# An antibody against a HigA2-like domain

The binder covers a helical surface on a HigA2-like helix-turn-helix domain-containing protein from Halomonas. Arginines lie among hydrophobic side chains here, with loops alongside.

Target sequence: MSTARHTAYAAELTDPPRSCPDLDVRDLEKRSRLMRIITRLIAVSDLGSKDIARRAGLPMQKISDLLSGKLEHLSVDELRLVYRTIDPSGPPP

Starting antibody Fv: VH: QVQLVQSGAEVKKPGSSVKVSCKASGGTFKVFSIHWVRQAPGQGLEWMGEINILFGTTDYNQRFKGRVTITADESTSTAYMELSSLRSEDTAVYYCARTPIISETGYLDIWGQGTLVTVSS VL: DIVMTQTPLSLSVTPGQPASISCRSSQSLVESGLYTVLHWYLQKPGQSPQLLIYEASKRASGVPDRFSGSGSGTDFTLKISRVEAEDVGVYYCMQSLQTPATFGQGTKLEIK

Backbone model:
Amino acid sequence: MSTARHTAYAAELTDPPRSCPDLDVRDLEKRSRLMRIITRLIAVSDLGSKDIARRAGLPMQKISDLLSGKLEHLSVDELRLVYRTIDPSGPPP
Amino acid sequence: QVQLVQSGAEVKKPGSSVKVSCKASGGTFKVFSIHWVRQAPGQGLEWMGEINILFGTTDYNQRFKGRVTITADESTSTAYMELSSLRSEDTAVYYCARTPIISETGYLDIWGQGTLVTVSS
Amino acid sequence: DIVMTQTPLSLSVTPGQPASISCRSSQSLVESGLYTVLHWYLQKPGQSPQLLIYEASKRASGVPDRFSGSGSGTDFTLKISRVEAEDVGVYYCMQSLQTPATFGQGTKLEIK
């Protein structure tokens, strides 16, 4: 692998979705990265979407939107809350 | 708090292989990237490769030309680095170090204590 | 490979005085206009390296505020506002933008 990316980065970023008036490209890249990590964690863990929504204090629709890849429906802060429910001892997002 | 504890020192002959272990305690091993960094006596630091536990992907320094293999066993929270076809130039302290997967930039915030590997005839 | 060049390679400082270490990369370390992928470590005598500064300017947990990092692009600086005896060791900068991750040669800090 001659041109390497940081492992977390190489798994996340392809093309950003179309711009929204209130979102910049860098915010969308952060959302995309967090959503891929969280989606993988849910897929390889015994974690229920209902438990995650309850612990994060988010509506079930937000977790459904996350798993569907709807970048514009969760903020970076909301995604950090979801991540924290899965990894409560990790470094602050 | 996360700790990384490595296997003990090894003395090896040229042409053999060594496998160093790095056991994590604390935290959630699944969300670590484990890196291997070596330091020859009196020298600086040289990155060897990494494994992203969550995605199961590896990345290697091509300088080692396929002599390094990095693996992990989630059931024991242990990462391994195997270096084959050892040469005297491979005499070094081998460190494992962690990047949390949530990190955006790959900083190494937790380091193991190091494992001395001596390669001599 | 991205080459990381540190200056000076050795530094002798009177306790209480400031110290400054430079790190230059052969390529920009700014990724996607957002992250500066440059980190600083201290290796105290007989110890493993420890993270001091990540992303050019952020202090790691437990690192005293006398340590600061700055810079962008290809030129970076680590500063110690008042050197103390426990600051002795070898300082390394590291880029993790591209594989292989690479370190500077190290800067040995000694007390006069």

H: and L: mark the binder's heavy and light chains, and unprefixed residues belong to the target. Numbering is sequential along each chain. All structures and binding outcomes here are computed rather than measured.

## The heavy-chain loops

If H:isoleucine 101 to tyrosine is introduced, would you expect a stronger or weaker binder?

Prediction: Much weaker. In the parent, the best design so far, the backbone of H:Ile101 in CDR-H3 hydrogen-bonds to Arg33. With tyrosine, the antibody cannot be placed reliably on the target, perhaps because the ring is too bulky.

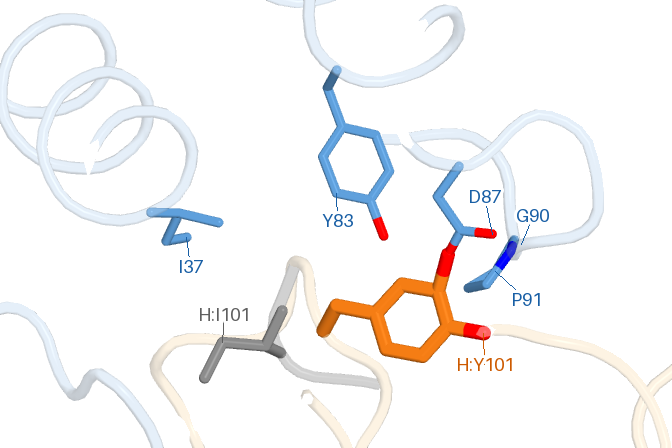
H:isoleucine 101 to tyrosine near Ile37, Tyr83 and Asp87, with the old side chain gray, the new one orange and target residues blue. Only one of the repeated predictions is pictured each time, with dashes for its possible hydrogen bonds; the text follows the consensus of the predictions, so the two can differ.

What impact does H:leucine 54 to aspartate have on predicted binding strength?

Prediction: It falls sharply. H:Leu54 in CDR-H2 rests against Arg40 and Leu41 and makes a backbone hydrogen bond to Arg40. No dependable complex emerges with aspartate. Although an acid might seem suited to arginine, losing hydrophobic contact probably costs more.

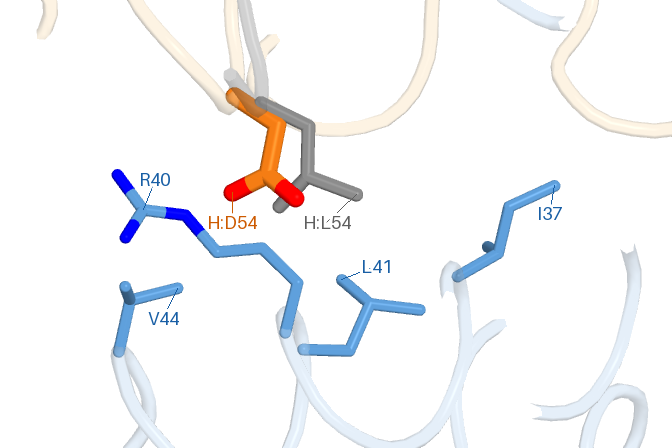
H:leucine 54 to aspartate, overlaid on the parent's pose beside Arg40 and Leu41.

Is pairing H:valine 31 to phenylalanine with H:glutamate 104 to proline bad news for modelled binding?

Prediction: Yes, very bad news. In the parent, H:Val31 in CDR-H1 touches Leu41, and H:Glu104 in CDR-H3 lies against Arg33. This design's placement is uncertain. The ring may crowd the helix, or proline may distort the loop.

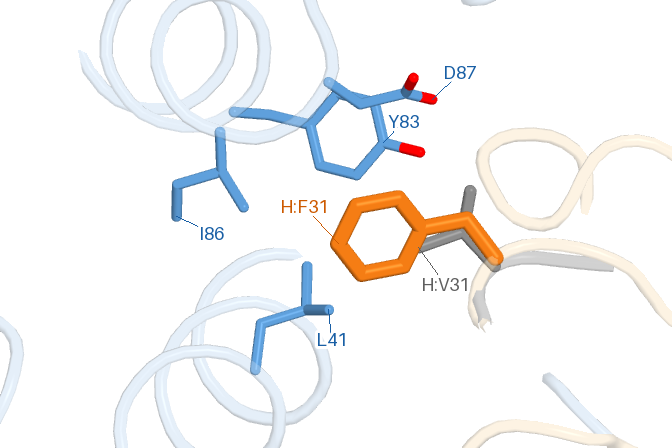
H:valine 31 to phenylalanine, overlaid on the parent's pose near Leu41, Tyr83 and Asp87.

## CDR-H1 and CDR-L1

With H:lysine 30 to arginine, L:glutamate 31 to aspartate and L:leucine 34 to glycine, would you expect a stronger or weaker binder?

Prediction: Stronger. H:Arg30 lies against Val44 as the lysine does, and neither acid at L:31 keeps a steady target contact. L:Gly34 only grazes Arg26, which the leucine packs against. The antibody also shifts on the target. These contacts do not explain the gain, and no substitution can be credited alone. All three pass into the new parent.

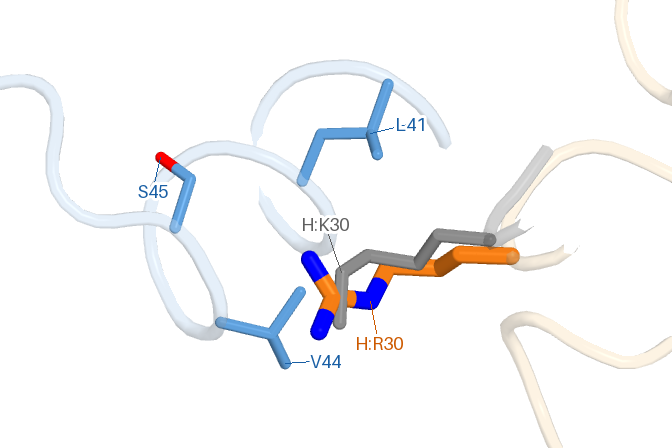
H:lysine 30 to arginine beside Leu41, Val44 and Ser45.

## Around CDR-H2 and CDR-H3

How do H:leucine 54 to glycine and H:isoleucine 102 to leucine together affect predicted binding strength?

Prediction: It decreases greatly. The parent's H:Ile102 nestles against Leu34, Tyr83 and Pro93, with a backbone hydrogen bond to Arg33. Leucine changes its branching, while glycine at H:54 removes the side chain covering Arg40 and Leu41. Either could explain why no reliable binding position emerges.

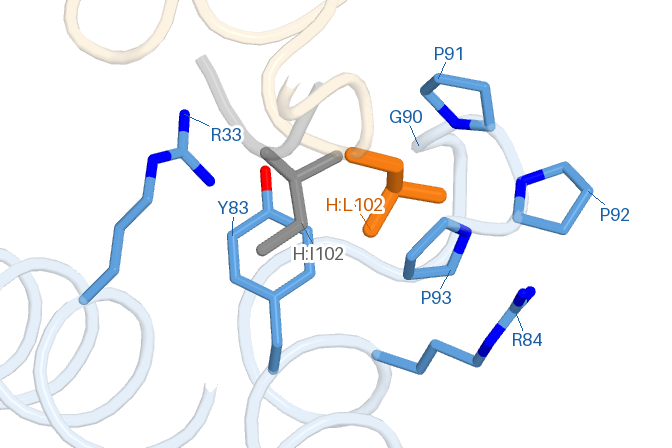
H:isoleucine 102 to leucine, overlaid on the parent's pose near Arg33, Tyr83 and Pro93.

In the current parent, is H:leucine 54 to aspartate bad news for computed binding?

Prediction: Yes, and again severely so. H:Leu54 still contacts Arg40 and Leu41 in this parent, and aspartate again leaves the complex ill defined. The repeat suggests that this patch suits a nonpolar side chain.

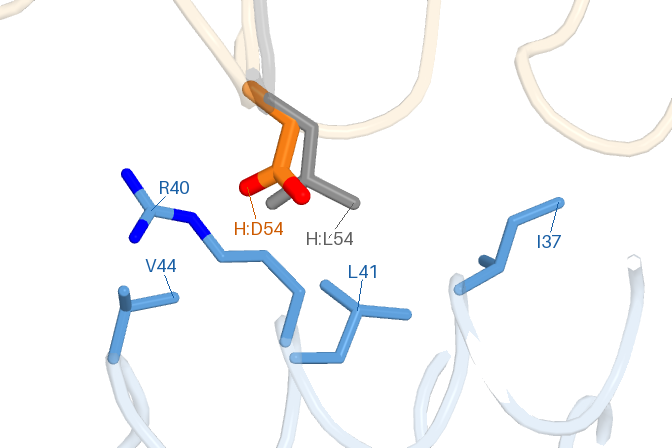
H:leucine 54 to aspartate, overlaid on the parent's pose among Ile37, Arg40, Leu41 and Val44.

Would you expect H:proline 100 to aspartate, H:isoleucine 102 to methionine and L:glycine 33 to aspartate to give a stronger or weaker binder?

Prediction: Far weaker. The antibody shifts, though H:Asp100 keeps the proline's contact with Pro91. H:Met102 retains Leu34 and Tyr83 and gains Ile37, but loses Pro93 and the backbone bond to Arg33. Where L:Gly33 merely brushes Arg26, Glu29 and Lys30, aspartate puts a negative charge near Glu29. Repulsion plausibly contributes, but its share is unknown.

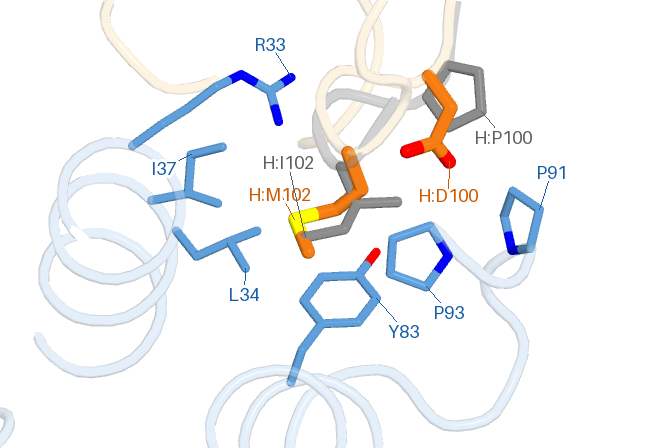
H:isoleucine 102 to methionine and H:proline 100 to aspartate near Leu34, Ile37, Tyr83 and Pro91.

## CDR-H1 and its neighbouring loops

What impact does H:histidine 35 to phenylalanine have on predicted binding strength?

Prediction: It increases. Neither residue at this CDR-H1 position steadily touches the target, yet the antibody settles differently. H:Phe32 gains contact with Pro91, and H:Ile102 and H:Glu104 with Ile37, while H:Ile101, H:Ile102 and H:Ser103 give up their backbone bonds to Arg33. The effect seems indirect, perhaps through altered packing beneath the loops. This design becomes the parent.

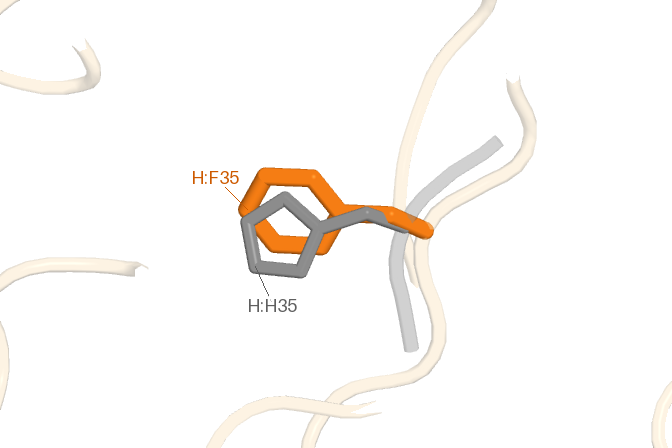
H:histidine 35 to phenylalanine, with no target residue close enough to show.

Is H:threonine 28 to aspartate with H:phenylalanine 55 to asparagine bad news for modelled binding?

Prediction: Yes, by a wide margin. The parent's H:Thr28 in CDR-H1 scarcely reaches Asp87, whereas H:Phe55 in CDR-H2 spreads across Arg36, Ile37 and Arg40. The design has no trustworthy placement. Losing the ring and bringing an acid toward Asp87 are both possible causes.

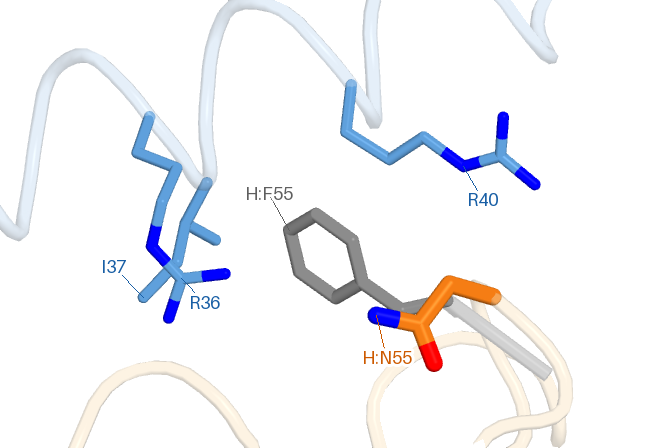
H:phenylalanine 55 to asparagine, overlaid on the parent's pose beside Arg36, Ile37 and Arg40.

If H:isoleucine 101 to tryptophan is introduced, would you expect a stronger or weaker binder?

Prediction: Much weaker. H:Ile101 now sits against Ile37, and tryptophan leaves the antibody's position unresolved. Together with the tyrosine result, this suggests too little room for a large aromatic ring.

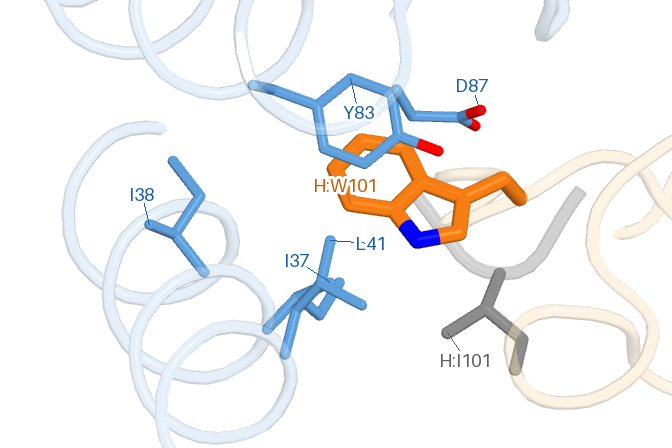
H:isoleucine 101 to tryptophan, overlaid on the parent's pose near Ile37, Leu41 and Tyr83.

## Along the helix from Arg26 to Val44

How do H:leucine 54 to tyrosine and L:glycine 33 to aspartate together affect computed binding strength?

Prediction: It drops steeply. The parent has H:Leu54 against Arg40 and Leu41, and L:Gly33 skimming Arg26, Glu29, Lys30 and Arg33. No convincing complex emerges for the design. Tyrosine may fit poorly, and aspartate may again repel Glu29.

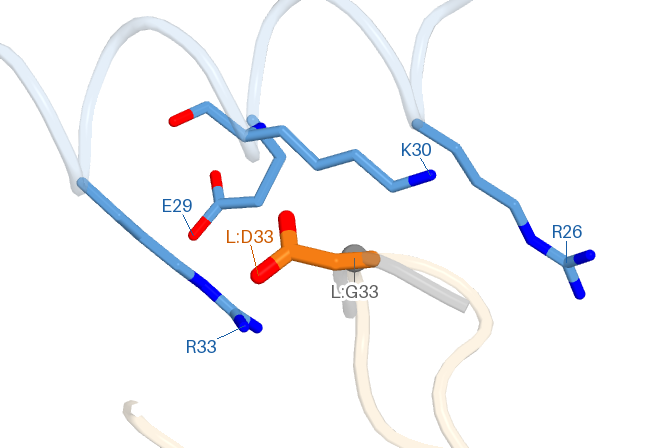
L:glycine 33 to aspartate, overlaid on the parent's pose near Arg26, Glu29, Lys30 and Arg33.

Is L:aspartate 31 to tryptophan bad news for predicted binding?

Prediction: Yes, very bad news. In this parent, L:Asp31 forms a salt bridge with Arg33. Tryptophan lies against that arginine but cannot pair with its charge. H:Glu104 picks up a salt bridge to Arg33, yet H:Val31 loses Leu41, H:Phe32 loses Pro91 and L:Ser32 loses Glu29. The aspartate appears to help seat the wider interface.

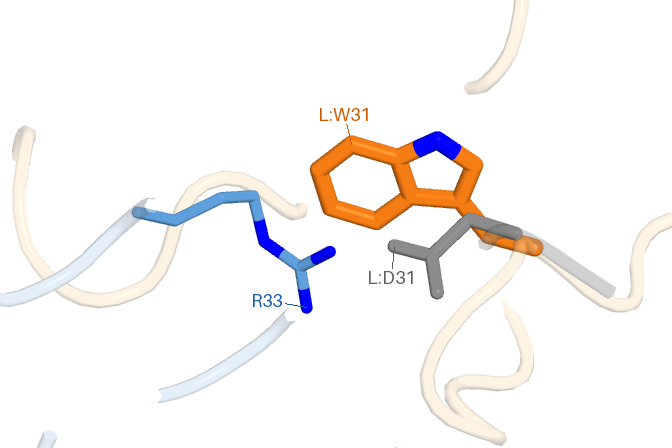
L:aspartate 31 to tryptophan beside Arg33.

With H:arginine 30 to lysine and H:leucine 54 to phenylalanine, would you expect a stronger or weaker binder?

Prediction: Far weaker. The substitutions alter the parent's contacts with Val44 and with Arg40 and Leu41, respectively, and the resulting arrangement is uncertain. Since the starting design accommodates lysine, suspicion falls on the rigid ring at H:54, though it is not tested alone.

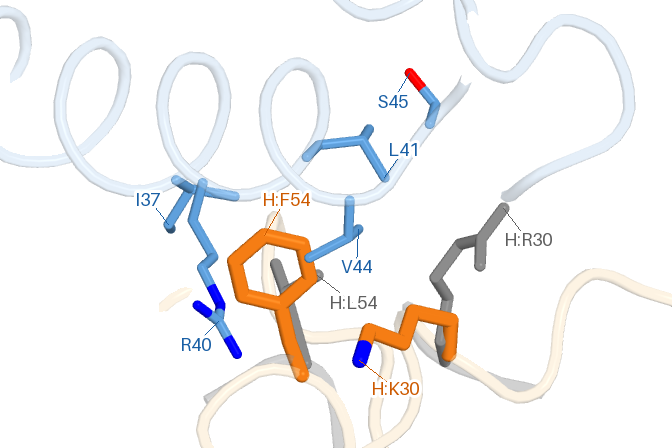
H:leucine 54 to phenylalanine and H:arginine 30 to lysine, overlaid on the parent's pose near Arg40, Leu41 and Val44.

What impact do H:isoleucine 102 to methionine and L:aspartate 31 to glutamate have on modelled binding strength?

Prediction: It decreases greatly. H:Met102 keeps Leu34, Ile37 and Tyr83 but loses Pro93. L:Glu31 preserves the salt bridge to Arg33, and H:Glu104 gains one there too. Such modest contact changes do not explain so large a loss, although both new side chains are more flexible and may cost more to hold still.

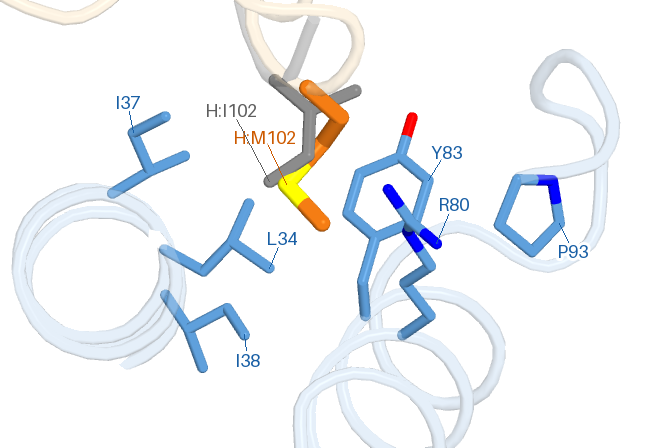
H:isoleucine 102 to methionine among Leu34, Ile37, Tyr83 and Pro93.

Is H:isoleucine 101 to leucine with L:glycine 33 to alanine bad news for computed binding?

Prediction: No, it is good news. H:Leu101 touches Ile37 more lightly than isoleucine does, while L:Ala33 packs against Glu29 and Lys30, which glycine only skims. A methyl group may fill that space without aspartate's repulsion. Elsewhere, H:Thr28 gains hydrogen bonds to Asp87 and Ser89, H:Ile102 trades Pro93 for Pro91, H:Phe32 leaves Pro91 and H:Glu104 leaves Ile37. The substitutions' effects cannot be separated, and both are kept.

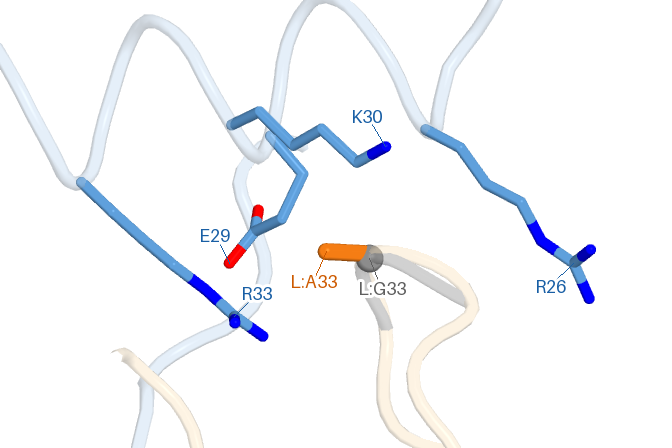
L:glycine 33 to alanine near Glu29 and Lys30, with the parent overlaid on the new pose.

## The whole interface

This last design is the best overall, with far better predicted binding than the start and a confidently modelled interface. It carries H:Arg30, H:Phe35, H:Leu101, L:Asp31, L:Ala33 and L:Gly34.

Its sequence: VH: QVQLVQSGAEVKKPGSSVKVSCKASGGTFRVFSIFWVRQAPGQGLEWMGEINILFGTTDYNQRFKGRVTITADESTSTAYMELSSLRSEDTAVYYCARTPLISETGYLDIWGQGTLVTVSS VL: DIVMTQTPLSLSVTPGQPASISCRSSQSLVDSAGYTVLHWYLQKPGQSPQLLIYEASKRASGVPDRFSGSGSGTDFTLKISRVEAEDVGVYYCMQSLQTPATFGQGTKLEIK

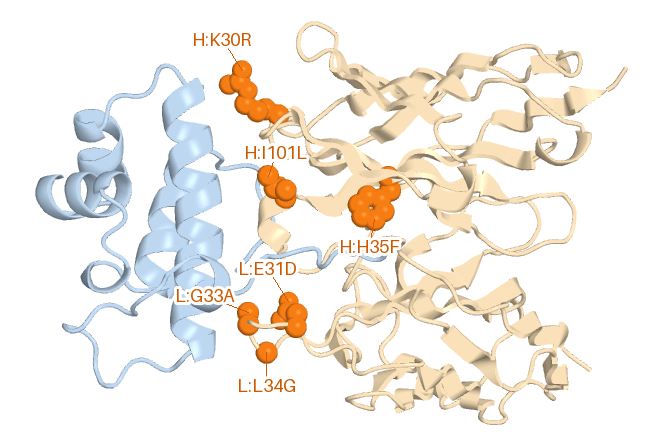
The final complex, with the target pale blue, the binder pale orange and side chains that differ from the start as orange spheres.

The predictions favor a hydrophobic heavy-chain centre: H:Leu54 and H:Phe55 over the helix from Arg36 to Leu41, H:Val31 against Leu41, H:Pro100 against Pro91, and H:Ile102 among Leu34, Ile37, Tyr83 and Pro91. They also favor an aliphatic residue at H:101 and phenylalanine at H:35, behind the contact surface.

Around this centre, they favor matched polar groups. L:Asp31 pairs with Arg33, H:Glu104 with Arg33 and Arg80, and H:Glu50 with Arg5. Hydrogen bonds link H:Thr28 to Asp87 and Ser89, H:Arg30 to the Val44 backbone, L:Ser32 to Glu29 and Arg33, L:Tyr35 to Arg80, and CDR-L3 to the target's N-terminal segment. L:33 appears best kept small and uncharged.

The clearest things to avoid, by these predictions, are large aromatics at H:101, aspartate at H:54 and tryptophan at L:31. Other replacements of H:Leu54, those of H:Phe55 and H:Ile102, and an acid at L:33 facing Glu29 also look unfavorable, though that evidence comes only from combined substitutions.